# Nanobody substitutions against a TetR-like protein

The target was a TetR-like C-terminal domain-containing protein from Micromonospora arborensis.

Target sequence: MYLHFPDKQALIETVKIEFFADLAQTLADVTRDAPHDPVAMLRAAGQAYLGFAAARPGHYALMFHTARAEGTDTPNNVRAAGMDAFHQLVALAEAVVGEADAHDAATNLWLALHGRVSIRRTMPWFPMPDDATYVRDQVDALVHRSTR

Starting nanobody, numbered sequentially: DVQLVESGGGLVQPGGSLRLSCAASGRTSSRKIMGWFRQAPGKAREFVVAIDLYGFTIDAVSLEGRFTISRDNAKNTVYLQINSLRPEDTAVYYCASGRYWRFITNEEIERIAYWGQGTLVTVSS

Modelled complex:
């Protein structure tokens, strides 16, 4: 089967929506078999994120390719898909840090995960701790900030 | 279960302004995104604007920025400010809420979203 795309940009938008939906599902699946421990689930989500990016590095790069800084010009369906994926992470963070801090915690974790993926792609020679250590350290920082 | 109660509709002159309100009650996870759709006579219901709990908004490009949404989380209320009203803005305006942003772009999302009963805005000239 093939899809009719009026131009290259429309194809790129469709692909981005599918990848964001796949990411959202990957994060949502973390709760399926996880223990009732919110910190363990957030660590599992962080590792699932890194695994998602590592399994499909070209797809991951396309999700975040913005050579023209697409900000407010990003199509609404792409923005909606991205926000739905982010909200999966917010929900997991909320169980750890509470509602008031959940958005900031999820943002900080996402930036840390994305930054790691980005640097490993562009500077593969740069020494970093392994994925499990990195994720644990980032999540533990969030727990420490939440004060209990 | 979520309940949505709109208010603020009415008759206005072209160039005027209206502020619609939508008060929500019920399960927070089912109203993480709230927004407005409208249906003009003889037309399909169309997306206007939505906002999430954190203040991110998505609006229909064709409305030229005349529609501004805001949210008061303490009151569980969203507002729609409509400026520079035109006769083509005449429609029933519906408040809607949902768990996922994708409800704004998918017809099946109407099955998973909660809807208010609508408030009529008439722009007479």

Every structure and binding outcome here was predicted, with no measurements behind it.

## S30R

We began in the nanobody's CDR1, where Ser30 had no steady contact with the target. With S30R in place, predicted binding was about the same as for the incumbent, our best design so far. Arginine found no lasting partner either, and the starting design stayed.

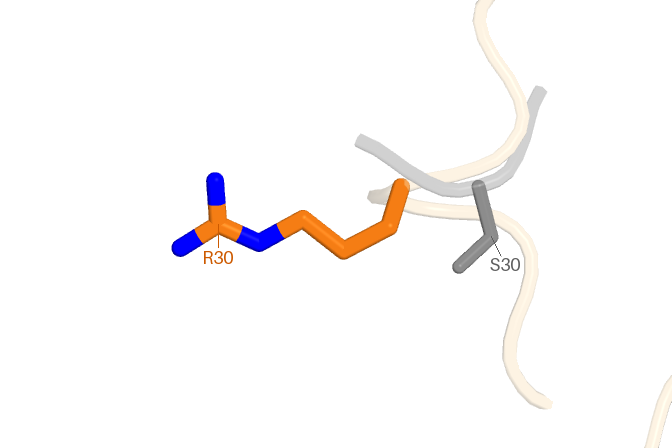
S30R, with no target residue close enough to draw; close-ups show old side chains in gray, new ones in orange and target residues in blue. Only one of the repeated predictions is pictured each time, with dashes for its possible hydrogen bonds; some don't hold up in repeat predictions, and the text doesn't count them.

## D52G + R102Q

Asp52 in CDR2 lay against and hydrogen-bonded to the target's His87, while Arg102 in CDR3 held the target's Asp84 through a salt bridge and a backbone hydrogen bond. In the predictions, D52G + R102Q came out far behind the incumbent. It could not be placed reliably on the target. Both substitutions removed a charge from an interacting residue, so either could have been responsible.

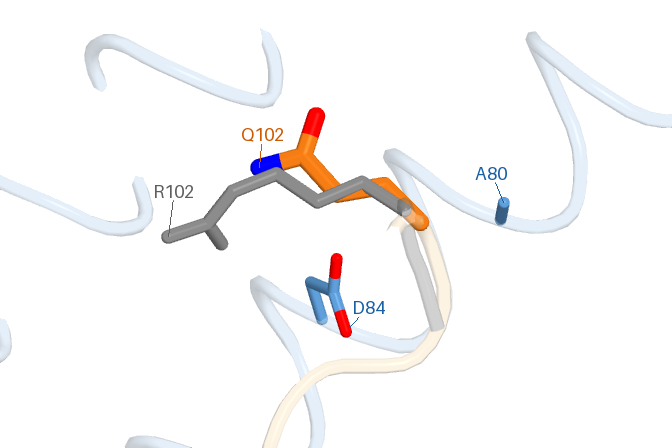
R102Q beside target Ala80 and Asp84, overlaid on the earlier pose.

## Y100G + W101F

In CDR3, Tyr100 only grazed the target's Asp84 and Gln88. Its neighbor Trp101 rested on target Ala80 and Met83, with a backbone hydrogen bond to Asp84. As for Y100G + W101F, it was predicted to hurt binding badly. No dependable pose emerged. A smaller ring may have covered the helix less well, or glycine may have loosened the loop.

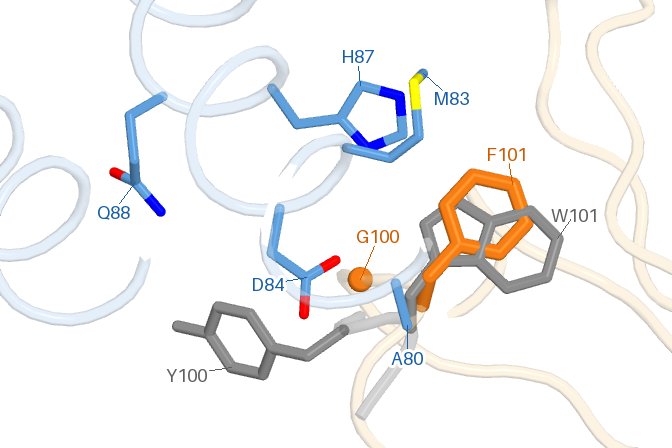
Y100G + W101F with target Ala80, Met83, Asp84, His87 and Gln88.

## Y54H + I58E

Back in CDR2, Tyr54 leaned on the target's Val90 and His103, and Ile58 on its Asn76, Arg79 and Ala80. Under Y54H + I58E, computed affinity moved sharply downward. The binding geometry became uncertain. Making both positions more polar plausibly cost nonpolar contact, even though the target's Arg79 offered a potential partner for glutamate.

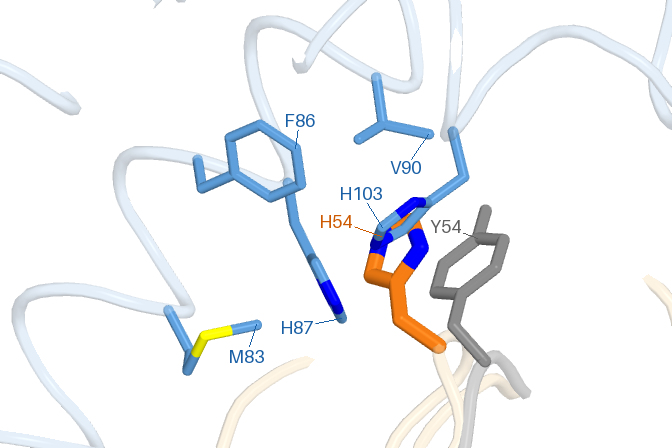
Y54H near target Met83, Phe86, His87, Val90 and His103, overlaid on the earlier pose.

## I58F + Y100R

This design changed Ile58, seated on the target's Asn76, Arg79 and Ala80, and Tyr100, at the fringe of its Asp84 and Gln88. In silico, I58F + Y100R lowered affinity. Again there was no trustworthy pose. Phenylalanine is hydrophobic but may have been the wrong shape, although the arginine could equally have caused the loss.

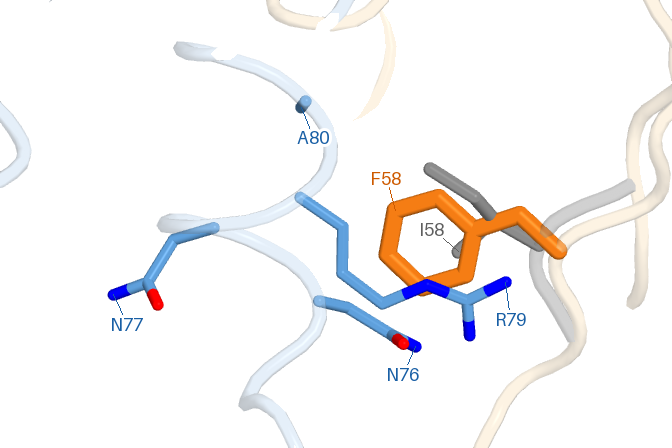
I58F near target Asn76, Asn77, Arg79 and Ala80, overlaid on the earlier pose.

## Y54F + Y100S

Next came two tyrosines: Tyr54, against the target's Val90 and His103, and Tyr100, brushing its Asp84 and Gln88. Given Y54F + Y100S, the design was expected to fall short of the incumbent. Phe54 kept both partners, while Ser100 only skimmed Asp84. Such small contact changes did not explain the decline, so the starting design remained the incumbent.

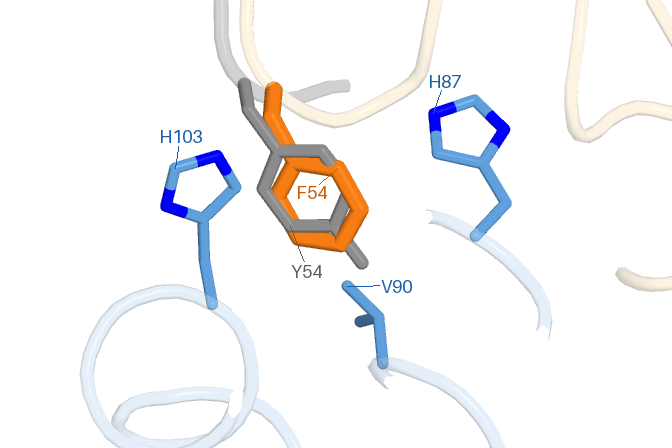
Y54F with target His87, Val90 and His103.

## D59E

Asp59 in CDR2 made a backbone hydrogen bond to the target's Asn76. With D59E in place, predicted binding was stronger than for the incumbent. Glu59 kept that bond, and the nanobody's Phe56 gained contact with the target's Arg79. The longer side chain, carrying the same charge, may have helped indirectly by letting the loop settle differently. We carried D59E forward.

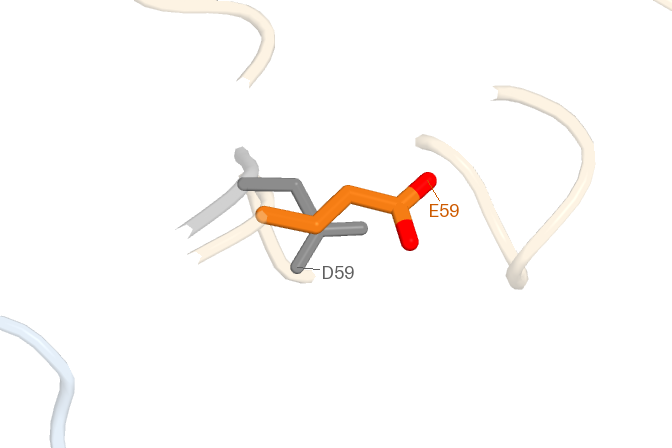
D59E, with no target residue close enough to draw.

## D52N + F56T

Asp52 was hydrogen-bonded to the target's His87, and Phe56 now lay across its Arg79 and Met83. When modelled, D52N + F56T landed far behind the incumbent. Its placement was unresolved. Asparagine kept aspartate's shape without its charge, and threonine gave up a broad ring; either loss might have mattered.

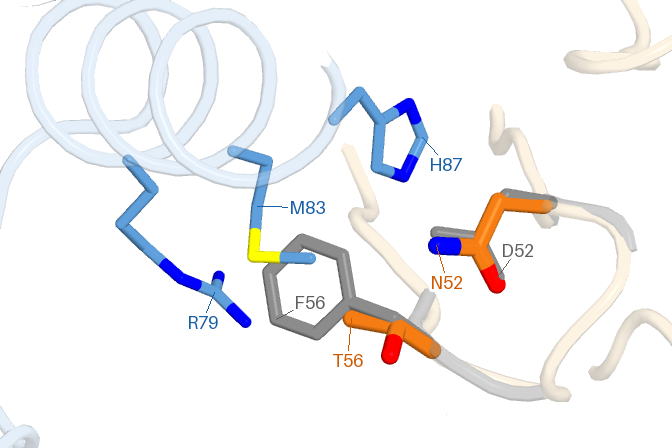
D52N + F56T near target Arg79, Met83 and His87, overlaid on the earlier pose.

## I58S + W101I

Ile58 and Trp101 shared the target's Ala80. The former also met target Asn76 and Arg79, and the latter Met83 and Asp84. Taken together, I58S + W101I was predicted to hurt binding severely. No convincing complex formed in the model. Shrinking both side chains probably left this stretch of helix poorly covered.

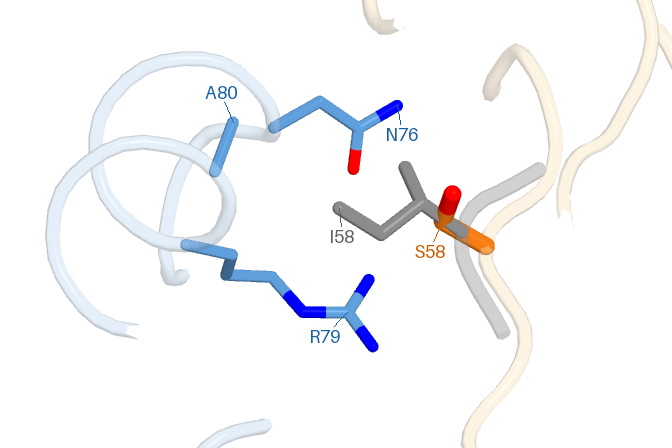
I58S near target Asn76, Arg79 and Ala80, overlaid on the earlier pose.

## S30R + F56Y

Ser30 still had no steady partner, while Phe56 rested against the target's Arg79 and Met83. Under S30R + F56Y, predicted affinity moved upward. Tyr56 stayed on Met83 and hydrogen-bonded to Arg79, whereas Arg30 made no lasting contact. Since S30R alone had been neutral in the starting design, the added hydroxyl was the likelier source of the gain. Both substitutions entered the incumbent.

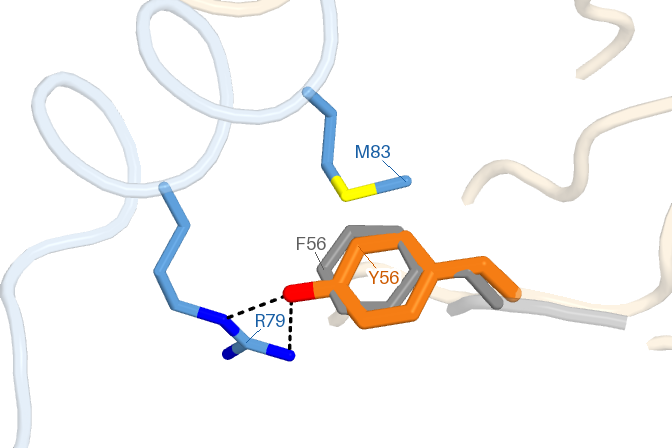
F56Y with target Arg79 and Met83.

## Y56K + I104T

Tyr56 now engaged the target's Arg79 and Met83, and Ile104 in CDR3 touched its Ala80. In silico, Y56K + I104T lowered affinity steeply. The pose could not be pinned down. Lysine would have traded a ring for a positive charge beside the target's arginine, and threonine offered less nonpolar surface, but their effects could not be separated.

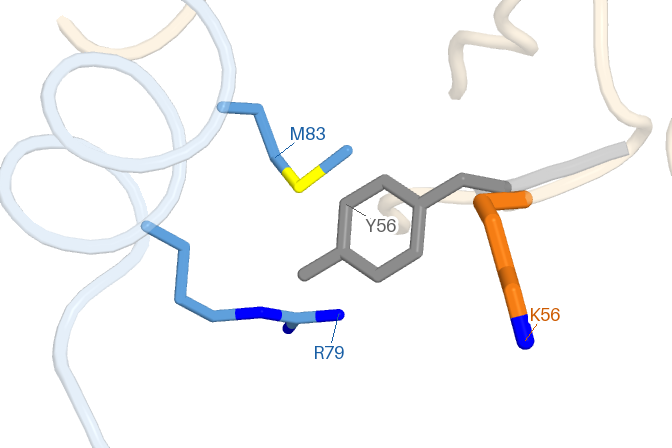
Y56K near target Arg79 and Met83, overlaid on the earlier pose.

## Y54Q

Here only Tyr54 changed, the residue spanning the target's Val90 and His103. Given Y54Q, the design was expected to fall far short of the incumbent. Gln54 kept His103 but lost Val90. A flexible, polar side chain apparently could not replace the ring against that hydrophobic valine.

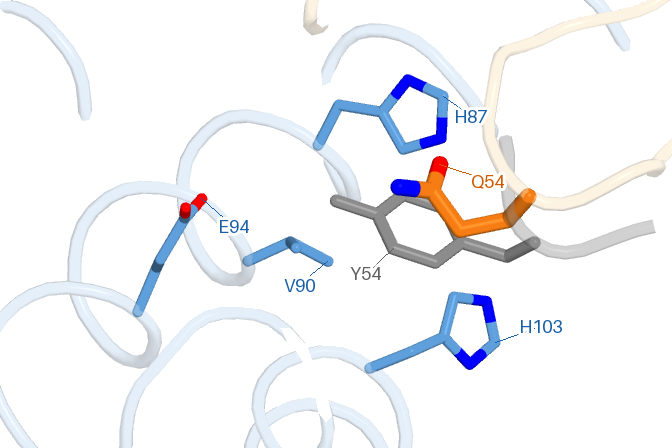
Y54Q with target His87, Val90, Glu94 and His103.

## R102I + N106S

In CDR3, Arg102 had its salt bridge and backbone hydrogen bond to the target's Asp84, and Asn106 had no steady contact. With R102I + N106S in place, modelled binding was stronger than for the incumbent.

Ile102 gave up the salt bridge, kept the backbone bond and settled against the target's Asn77. Ser106 made a backbone hydrogen bond to that same asparagine. The nanobody's Thr105 also hydrogen-bonded to it and gained contact with target Ala80, which Ile104 released. The loop seemed to have reseated around Asn77, more than repaying the lost charge pair. Neither substitution could claim sole credit, and both were kept.

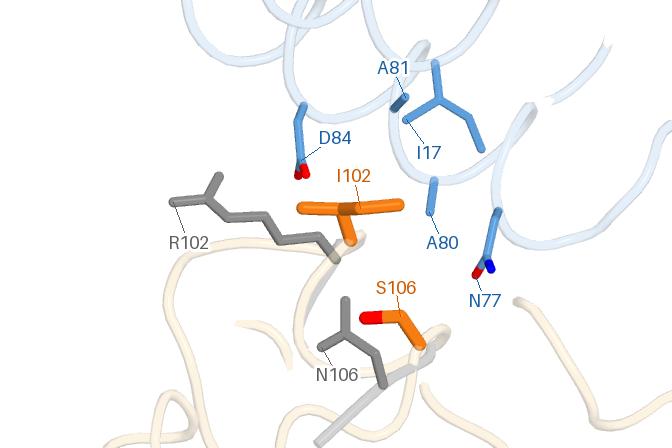
R102I + N106S with target Ile17, Asn77, Ala80, Ala81 and Asp84.

## D52T

We returned to Asp52, which touched and hydrogen-bonded to the target's His87. Tested computationally, D52T finished far behind the incumbent. It had no reliable pose. This lone substitution suggested that a small polar residue was not enough, and that the carboxylate's charge or geometry mattered.

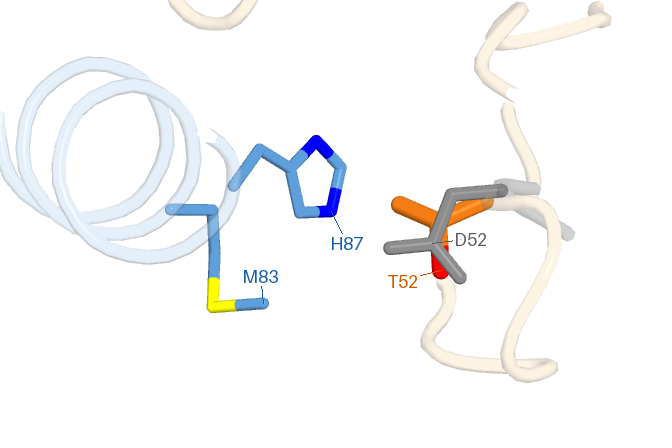
D52T near target Met83 and His87, overlaid on the earlier pose.

## D52P + R99Y

This design changed Asp52, the partner of target His87, and CDR3's Arg99, which only brushed target Asp84. The pair, D52P + R99Y, was predicted to hurt binding greatly. The model could not settle on a placement. Proline lacks the carboxylate and constrains the backbone, so it was a plausible cause, though Tyr99 may have contributed.

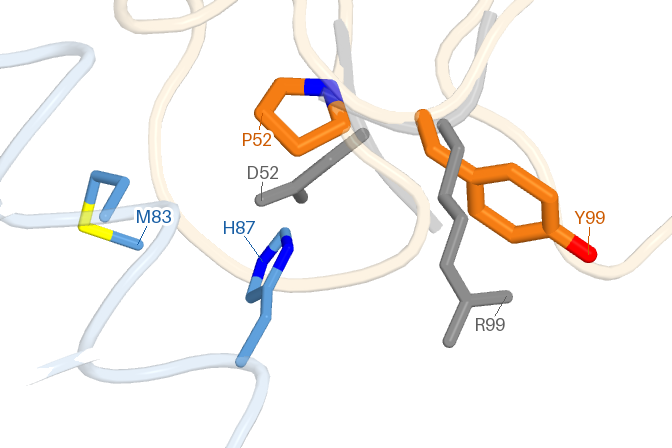
D52P + R99Y near target Met83 and His87, overlaid on the earlier pose.

## T57W

Thr57 in CDR2 met the target's Arg79 through a backbone hydrogen bond. Under T57W, computed affinity dropped a long way. That bond survived, but CDR3 shifted: Ile102 left the target's Asn77, Thr105 still touched Asn77 but lost its hydrogen bond there and its contact with target Ala80, and Ile104 returned to Ala80. The bulky ring may have disturbed the fit from a distance.

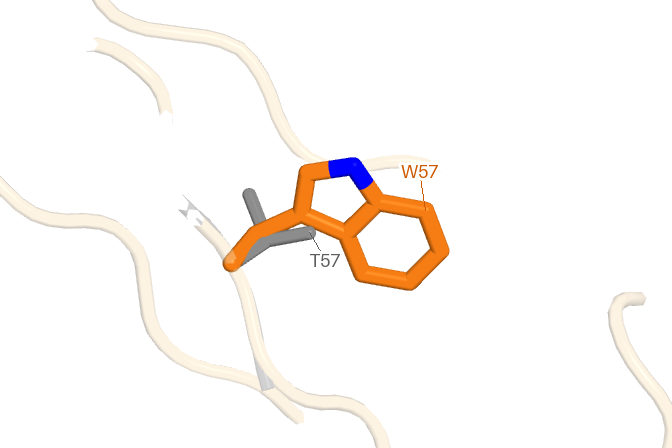
T57W, with no target residue close enough to draw.

## I58Q

Ile58 sat snugly against the target's Asn76, Arg79 and Ala80. In silico, I58Q lowered affinity greatly. Gln58 merely skimmed all three, and the nanobody's Thr57 lost its backbone bond to Arg79. Together with the earlier paired substitutions here, this suggested a need for isoleucine's compact, nonpolar shape.

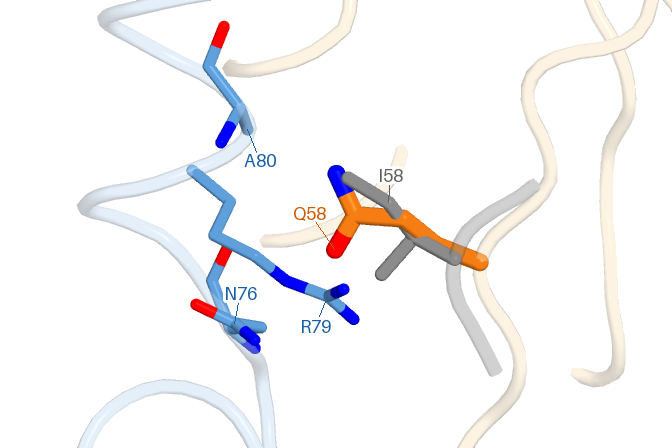
I58Q with target Asn76, Arg79 and Ala80.

## R30K + S106W

In the incumbent, Arg30 had by now come to rest against the target's Glu99 in a salt bridge, and Ser106 had its backbone bond to target Asn77. Given R30K + S106W, predicted binding fell far short of the incumbent's. Neither new residue held a steady contact, and the nanobody's Ile102, Ile104 and Thr105 shifted as they had under T57W. Lysine's charge did not preserve the bridge, and tryptophan may have been too large for the loop's fit, but the blame could not be divided.

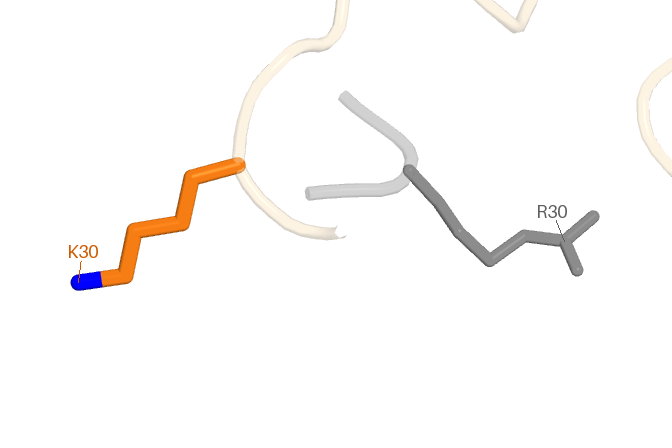
R30K, with the old binder overlaid on the new pose and no target residue close enough to draw.

## What the predictions favored

The best design carried S30R + F56Y + D59E + R102I + N106S. It was predicted to bind far better than the start, with a confidently modelled interface.

Its sequence was: DVQLVESGGGLVQPGGSLRLSCAASGRTSRRKIMGWFRQAPGKAREFVVAIDLYGYTIEAVSLEGRFTISRDNAKNTVYLQINSLRPEDTAVYYCASGRYWIFITSEEIERIAYWGQGTLVTVSS

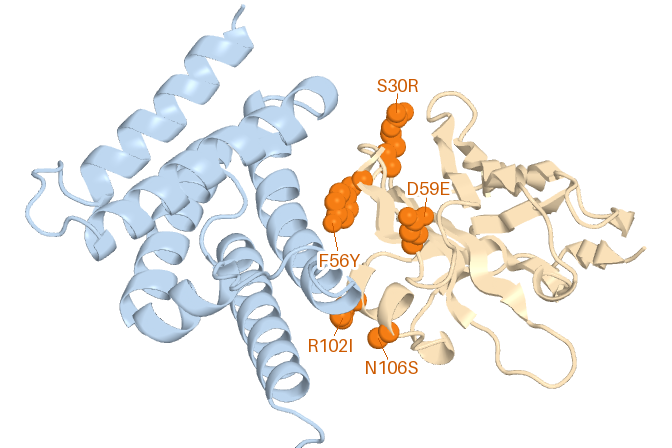
The final complex, with the target in pale blue, the nanobody in pale orange and side chains differing from the start as orange spheres.

On this helical surface, the predictions favored a CDR2 with Asp52 facing the target's His87, an aromatic Tyr54 over its Val90 and His103, and a compact hydrophobic Ile58 against its Asn76, Arg79 and Ala80. Tyrosine suited position 56, offering a ring to target Met83 and a hydrogen bond to Arg79. Thr57 and Glu59 supplied backbone bonds, yet their side chains mattered too.

In CDR3, the favored arrangement had Trp101 covering the target's Ala80 and Met83, and Ile102, Thr105 and Ser106 gathered around its Asn77. Backbone bonds to target Asp84 persisted, while the salt bridge from position 102 was dispensable. In CDR1, Arg30 and Arg31 paired with the target's Glu99 and Glu94, though neither was shown to help by itself.

The predictions argued most clearly against threonine at 52, glutamine at 54 or 58, and tryptophan at 57. More tentatively, because these changes came only in pairs, they discouraged replacing Tyr100, shrinking Trp101, losing the ring at 56 or adding bulk at 106.